# A minibinder against orotate phosphoribosyltransferase

The starting design was a 64-residue minibinder that laid two helices against an orotate phosphoribosyltransferase from the Nitrospinae/Tectomicrobia group.

Target: MSAVDPDWEKLRQLLLAKSYAKRKVVLVSGRESDFYVDCRQTTLHGEGARLVGRLFLGRVKASGARAVGGPTLGADPMITAIALTAALEGLDLPAFIIRKETKGHGMGNRIEGMGNLAPGMPVAIVEDVVTTAGSTLSAIEAAQGAKLEVVQVLCLVDREEGGRENLAARGFSLDALYTKTSLLEGRPA

Starting binder: NSDYYDTEDERIPAEDLDDLIDAIRFALGTPGEAGAKALAVNMKVFDKLSKKNKAKVLKALAAQ

Backbone model:
Amino acid sequence: MSAVDPDWEKLRQLLLAKSYAKRKVVLVSGRESDFYVDCRQTTLHGEGARLVGRLFLGRVKASGARAVGGPTLGADPMITAIALTAALEGLDLPAFIIRKETKGHGMGNRIEGMGNLAPGMPVAIVEDVVTTAGSTLSAIEAAQGAKLEVVQVLCLVDREEGGRENLAARGFSLDALYTKTSLLEGRPA
Amino acid sequence: NSDYYDTEDERIPAEDLDDLIDAIRFALGTPGEAGAKALAVNMKVFDKLSKKNKAKVLKALAAQ
Repeated sequence: MSAVDPDWEKLRQLLLAKSYAKRKVVLVSGRESDFYVDCRQTTLHGEGARLVGRLFLGRVKASGARAVGGPTLGADPMITAIALTAALEGLDLPAFIIRKETKGHGMGNRIEGMGNLAPGMPVAIVEDVVTTAGSTLSAIEAAQGAKLEVVQVLCLVDREEGGRENLAARGFSLDALYTKTSLLEGRPA
Repeated sequence: NSDYYDTEDERIPAEDLDDLIDAIRFALGTPGEAGAKALAVNMKVFDKLSKKNKAKVLKALAAQ
């Protein structure tokens, strides 16, 4: 048995119980997709939020990030849980929300919570699920446009669909709490 | 169901399509071998799409 954090295993089990479905989807072409995860069923669960807050805060503290943010809506409960957990430990770690791109009216930046941030601040970007990371890259671009320094990219589940590679091509290392593989199989020995 | 809280977005494949479209745009904007490697990864995902979804991705990329 490896030295797996018991809360990592607890959260894995909660994700399997509430968020994961082996779901056969037959596309118009007749092709199939069989992995489905809706992390919100876990991140909006009280025990899920507690576990996310604890496990992600540990990683955020190690990176030197001074704030956590992510694209709405999937990241919203996660960044709140992390910020609350930090506050309960006496740490000031503000959260911010990155809105979807706004068509036709770009007068404001896409970030909610900027009043708690400062230019040059090192930040972590958090996602619930990463597929090809297009939304993650867009969120990073928005944070950089707001003069924040993105020092960390985290997600709850990496679906192993190219997102890690796409982030790496632009200089970002994805730190996934689970991959599709580790969610289904557990942490290898 | 989708990867987002907004349950009115019932186009789970469409949200994955938007994510892929953005990933391809970033890869095309990334110079050198890193961009080419990222594009190759995204094309593997693209190749698994239905004919209809391939057409949607190509249409979105052409509109840029």

The structures and effects described here come from computation and have not been verified by measurement.

On the binder's first helix, D19 hydrogen-bonded to the target's T131–S135 segment, where a loop runs into a helix, and F26 packed farther along that target helix. The binder's second helix lay over the target's G162–R170 stretch.

## The two helices

The first variant carried G29K, and its predicted effect on binding was favorable. The glycine, late in the first helix, had only grazed the target's R170, whereas lysine reached the target's E141 and formed a salt bridge. The pose shifted, adding a hydrogen bond from the binder's F26 backbone to R170. The new charge pair probably helped, and K29 was carried forward.

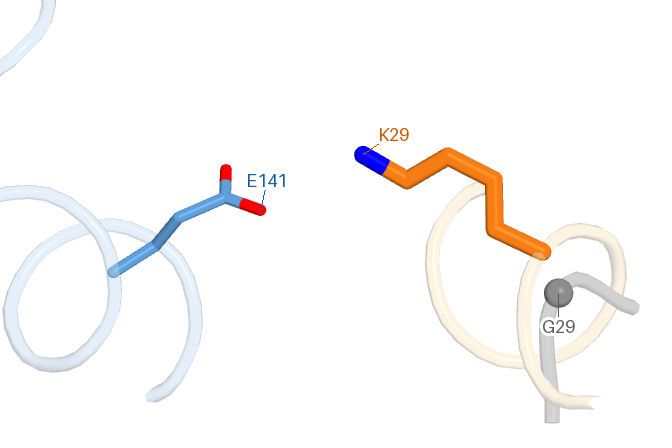
G29K beside the target's E141, with the old side chain gray, the new one orange and target residues blue. Throughout, dashed lines are the polar contacts of just the one model drawn; a bond that most other predictions lack is treated as absent in the text.

V41A, in the second helix, was predicted to be strongly unfavorable for binding. Valine had packed against the target's G162 and E165, which alanine scarcely reached, and the shifted pose lost the F26 backbone bond. Valine's bulk seemed necessary to fill that space.

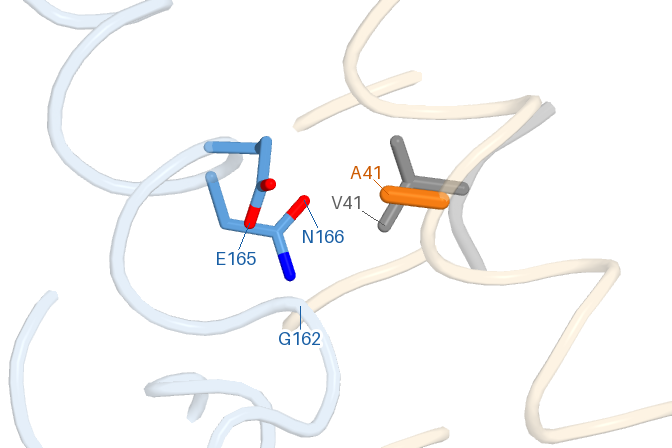
V41A with the target's G162, E165 and N166.

With D19I, the modelled interaction was severely undermined. Aspartate had hydrogen-bonded to the side chains of the target's T131, T132 and S135 and to the backbone from T132 through S135. A carboxylate suits the exposed amides at the start of a helix. Isoleucine's side chain cannot accept such bonds, which may be why no reliable pose emerged.

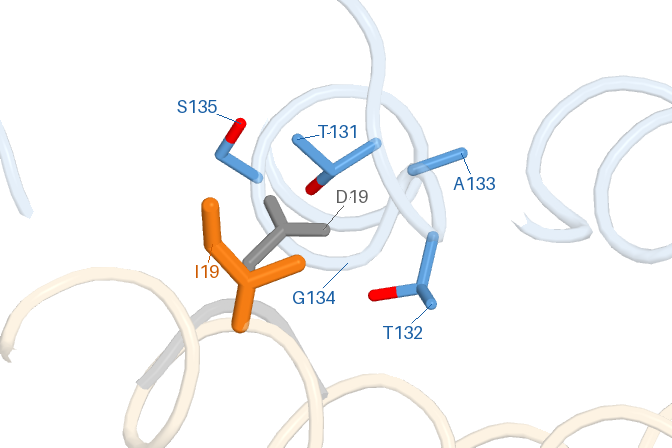
D19I laid onto the earlier pose, with the target's T131–S135.

When D16E and V45K went in together, predicted affinity rose. In the first helix, E16 kept the salt bridge to the target's R159, although it lay near the like-charged E161. In the second, V45 had packed on the target's T132, and lysine instead paired with E161. The pose shifted, losing the F26 backbone bond and bringing K29 near the target's R170. The added salt bridge was a plausible benefit, but neither mutation was tested alone. Both joined the best design so far.

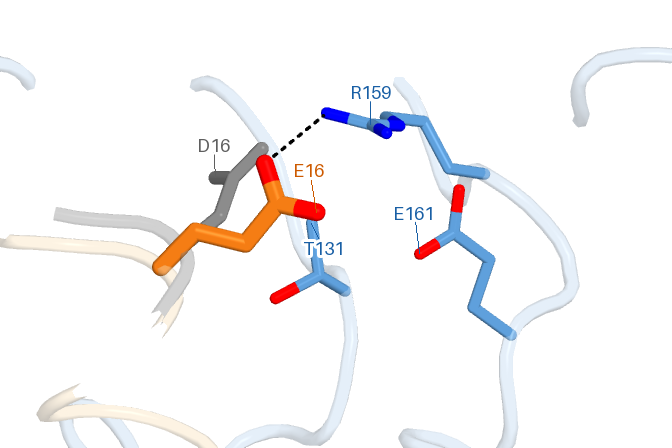
D16E with the target's T131, R159 and E161.

## The first helix and its flanking loops

D3S, Y4W, L20N and F26M together probably left the binder holding the target much less tightly. Positions 3 and 4, near the N-terminus, made little contact before or after. L20 had packed on the target's T132 and bonded to it through the backbone, but asparagine only brushed it. M26 kept the target's L137 and E141 while losing S138 and R170. Thinner packing was the likely cost, though no single mutation could be blamed.

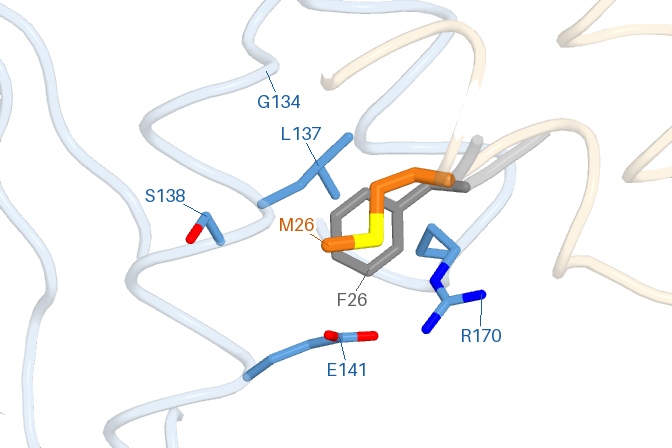
F26M with the target's L137, S138, E141 and R170.

For the D19P variant, expected binding was far weaker than for the best design so far. The binder could not be placed with confidence. Proline offers nothing to replace aspartate's bonds to the target's T131–S135, and it may also have distorted the first helix.

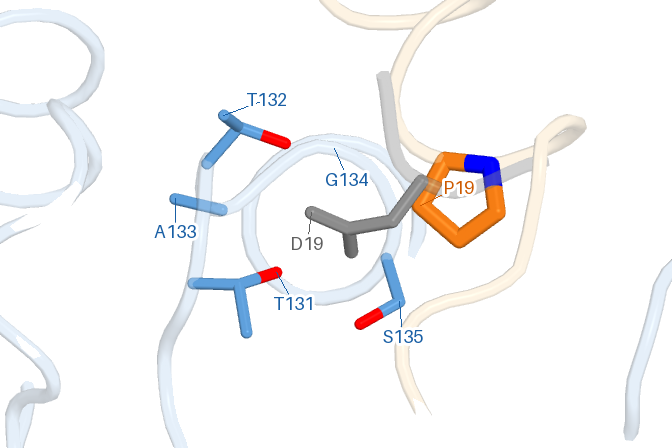
D19P laid onto the earlier pose, with the target's T131–S135.

The computed verdict on E8D with T30D was strongly unfavorable. Loop residue 8 went from no steady contact to grazing the target's L27 and V28. In the loop between the helices, T30 had hydrogen-bonded to the target's R170, and aspartate made only glancing contact despite its complementary charge. Losing that bond may have mattered, though the two mutations were not separated.

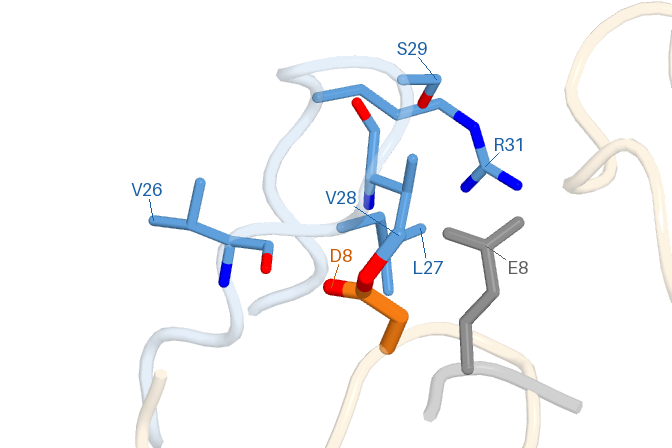
E8D with the target's V26, L27 and V28.

## The second helix

A38S was neutral for predicted binding. Alanine had lightly touched the target's N166 and A169, and serine gained a hydrogen bond to N166. The shifted pose also paired the binder's D6 with the target's R23 and restored the F26 backbone bond. The contacts did not explain the lack of gain, and the mutation was not kept from this variant.

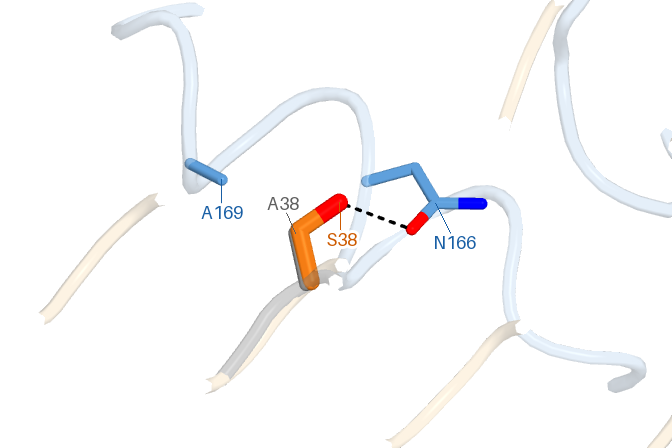
A38S with the target's N166 and A169.

## The N-terminal segment and the helical face

With D6N and D19E, the modelled interaction was badly weakened. N6, in the binder's short strand, brushed the target's V25 and V26, where aspartate had made no steady contact. E19 still bonded to the target's G134 and S135, but lost the side-chain bonds to T131 and T132 and approached the target's acidic E127. Glutamate was probably too long for this site, although D6N could have contributed.

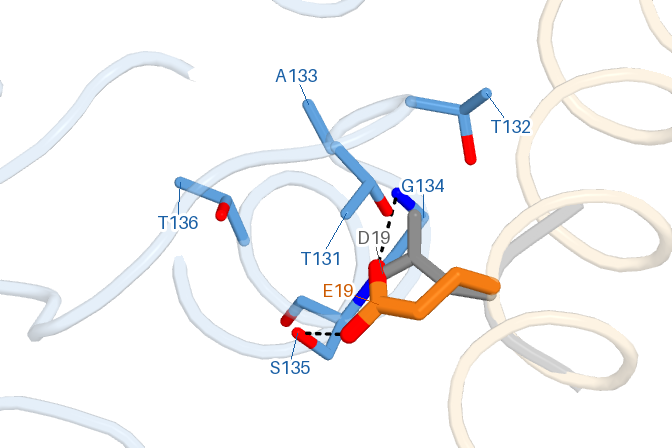
D19E with the target's T131–T136.

Putting in D3E and D22Y made predicted affinity fall sharply. Residue 3 lost a faint contact with the target's R23, while tyrosine, in the first helix, packed on the target's G134 just as aspartate had. The pose shifted, but the contacts offered no clear explanation.

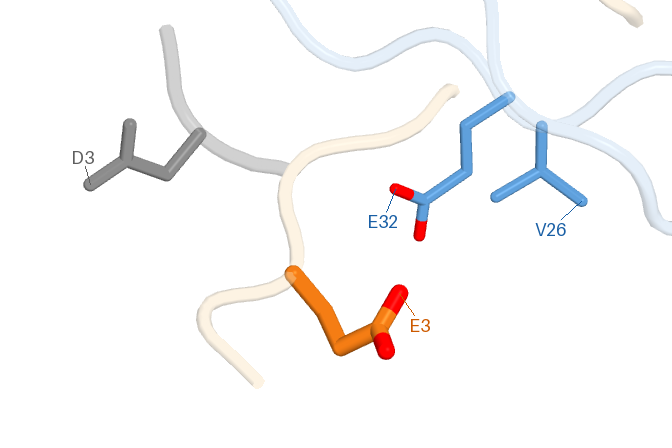
D3E with the target's V26 and E32, the old binder laid onto the new pose.

D3S with F26D most likely left the binder far more loosely bound. Residue 3 traded a marginal contact with the target's R23 for one with R40. D26 made no steady contact where phenylalanine had covered the target's L137, S138, E141 and R170, and the binder adopted a different pose. A short, charged group was presumably a poor substitute for that broad ring.

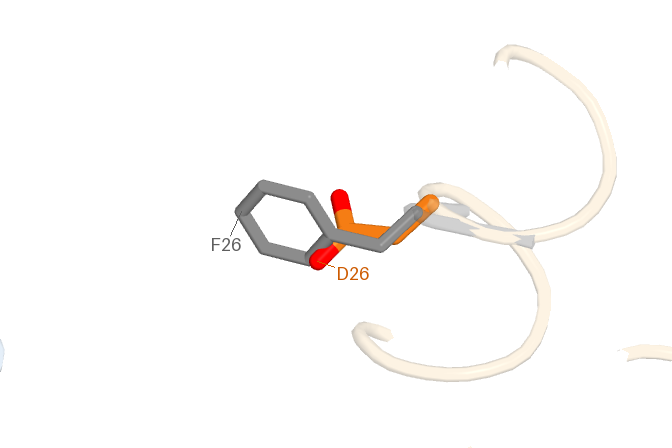
F26D, with the old binder laid onto the new pose and no target residue close enough to draw.

For the variant combining Y5W, E16D, T30A and N42H, expected binding was much weaker than for the best design so far. No dependable pose was found. Y5 had been peripheral, and aspartate at 16 had previously reached the target's R159. T30A removed the hydroxyl that bonded to the target's R170, and N42H replaced a second-helix partner of the target's N166. These last two were plausible but unproven causes.

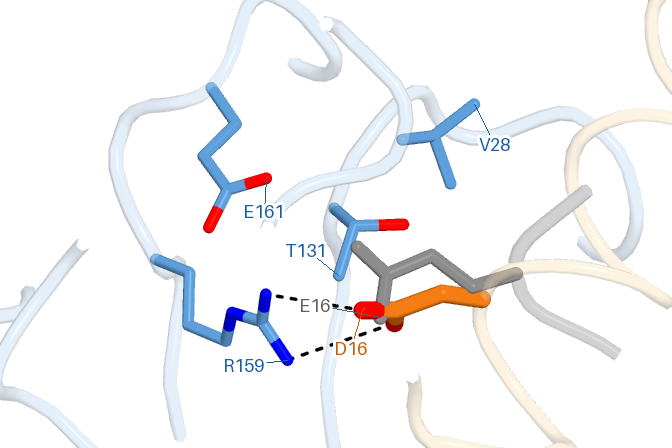
E16D with the target's V28, T131, R159 and E161.

Y5R was judged neutral in the predictions and was not kept. Tyrosine had only skimmed the target's V26, V28 and Y36, and arginine found no steady partner. In this design, the strand position apparently contributed little.

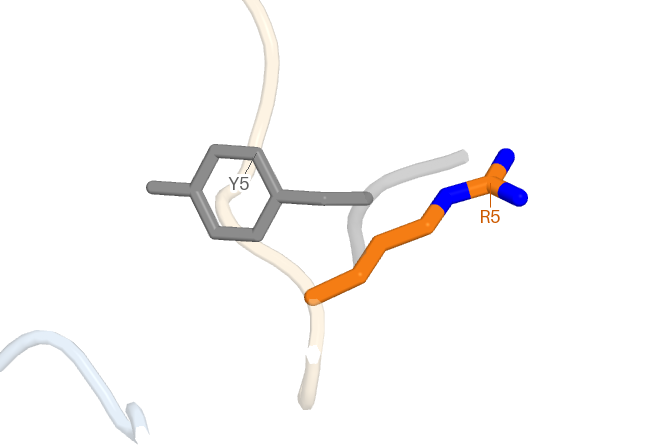
Y5R, with the old binder laid onto the new pose and no target residue near enough to show.

N1Q, E8M, D19T and K48Y together were predicted to be very unfavorable, and gave no trustworthy pose. Residues 1 and 8 had lacked steady contacts, and K48 in the second helix had just grazed the target's R31. Suspicion therefore fell on D19T, since a neutral hydroxyl would struggle to reproduce the carboxylate's network with the target's T131–S135.

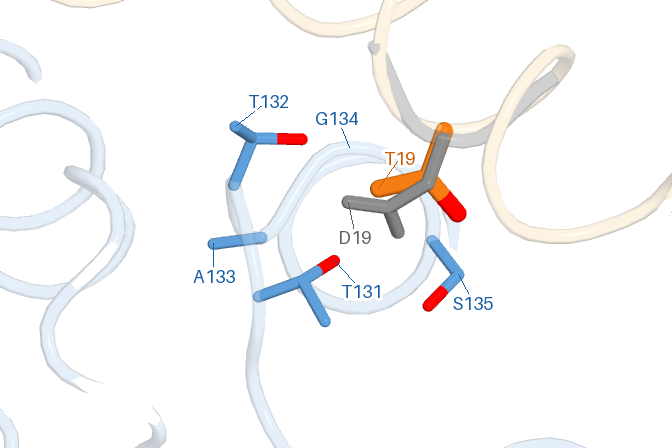
D19T laid onto the earlier pose, with the target's T131–S135.

With D6V, P13S, D22H and A38S, the modelled interaction was reinforced. D6 had made no steady contact, but valine packed on the target's R23 and V25 and formed backbone hydrogen bonds with K24 and V26. As the pose shifted, the binder's Y4 and Y5 also settled against this target strand. Valine's preference for strands may have encouraged the pairing.

H22 kept the packing on the target's G134 and added a hydrogen bond to E101. S38 again bonded to the target's N166, while loop residue 13 stayed out of steady contact. A38S alone had been neutral, which pointed toward V6 or H22 without isolating either. All four were carried forward.

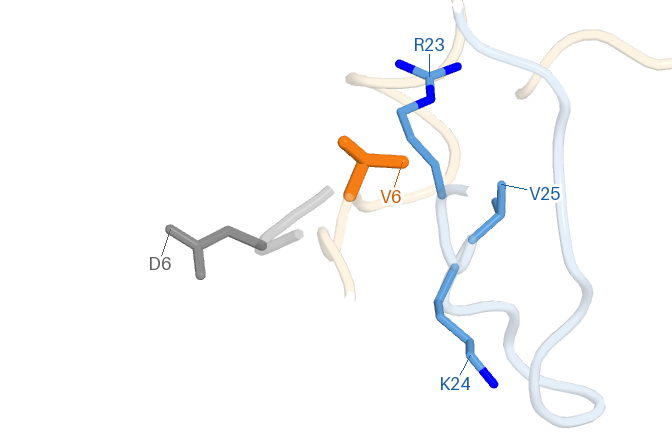
D6V with the target's R23, K24 and V25, the old binder laid onto the new pose.

When L20I and T30N were introduced, predicted affinity dropped steeply, and the binder had no convincing pose. L20 had rested on the target's T132 and T30 had bonded to its R170. Isoleucine's branching near the backbone or asparagine's different reach could each have disturbed the fit.

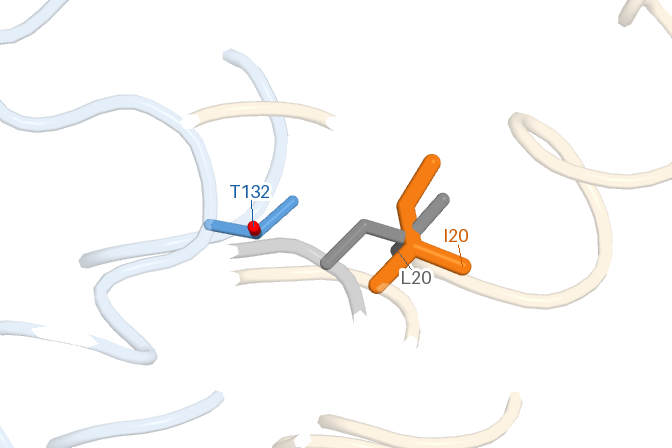
L20I laid onto the earlier pose, with the target's T132.

F26S probably left the binder attached far less tightly, again without a reliable pose. Serine is too small to span the target's L137, S138, E141 and R170. As a lone mutation, it gave the clearest evidence that the ring's packing mattered.

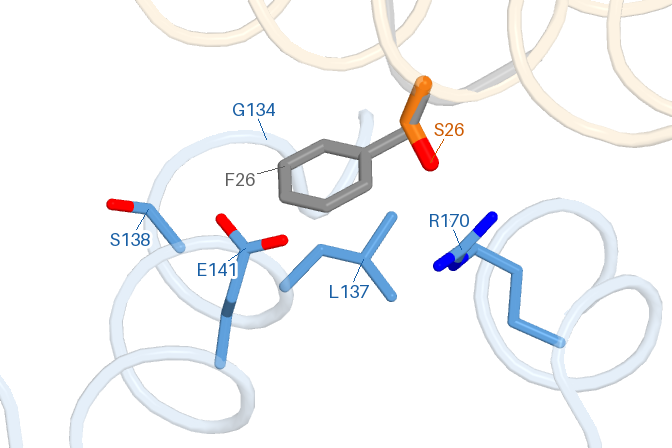
F26S laid onto the earlier pose, with the target's L137, S138, E141 and R170.

## The whole interface

The best design overall carried D6V, P13S, D16E, D22H, G29K, A38S and V45K. It was predicted to bind far better than the start, with a confidently modelled interface. Its unchanged R11 also formed salt bridges with the target's E32 and D34, as did its E15 with the target's K100.

Final binder: NSDYYVTEDERISAEELDDLIHAIRFALKTPGEAGAKSLAVNMKKFDKLSKKNKAKVLKALAAQ

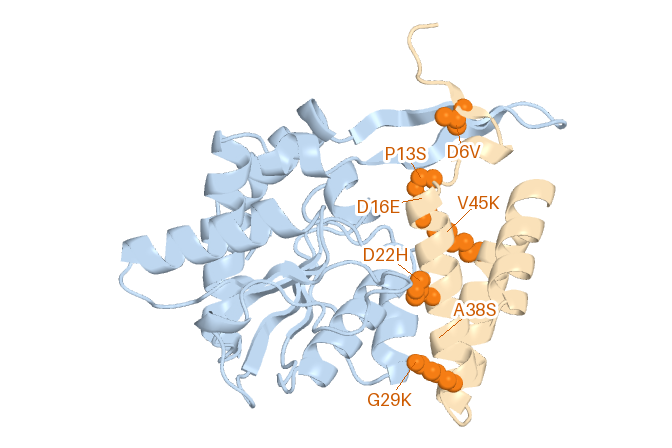
The final complex, with the target pale blue, the binder pale orange and side chains that differ from the start as orange spheres.

The predictions favored a binder with aspartate at 19 to engage the target's T131–S135, phenylalanine at 26 over L137 and S138, and valine at 41 against G162 and E165. They also supported keeping the binder's L20 and T30, though these were only changed alongside other residues.

Around that core, they favored lysine at 29 facing the target's E141. As parts of combinations, they favored glutamate at 16 by R159, lysine at 45 by E161, histidine at 22 by E101, and valine at 6 along the target's R23–V26 strand. The changes to avoid were any of the replacements tried at 19, even glutamate, and smaller side chains at 26 or 41.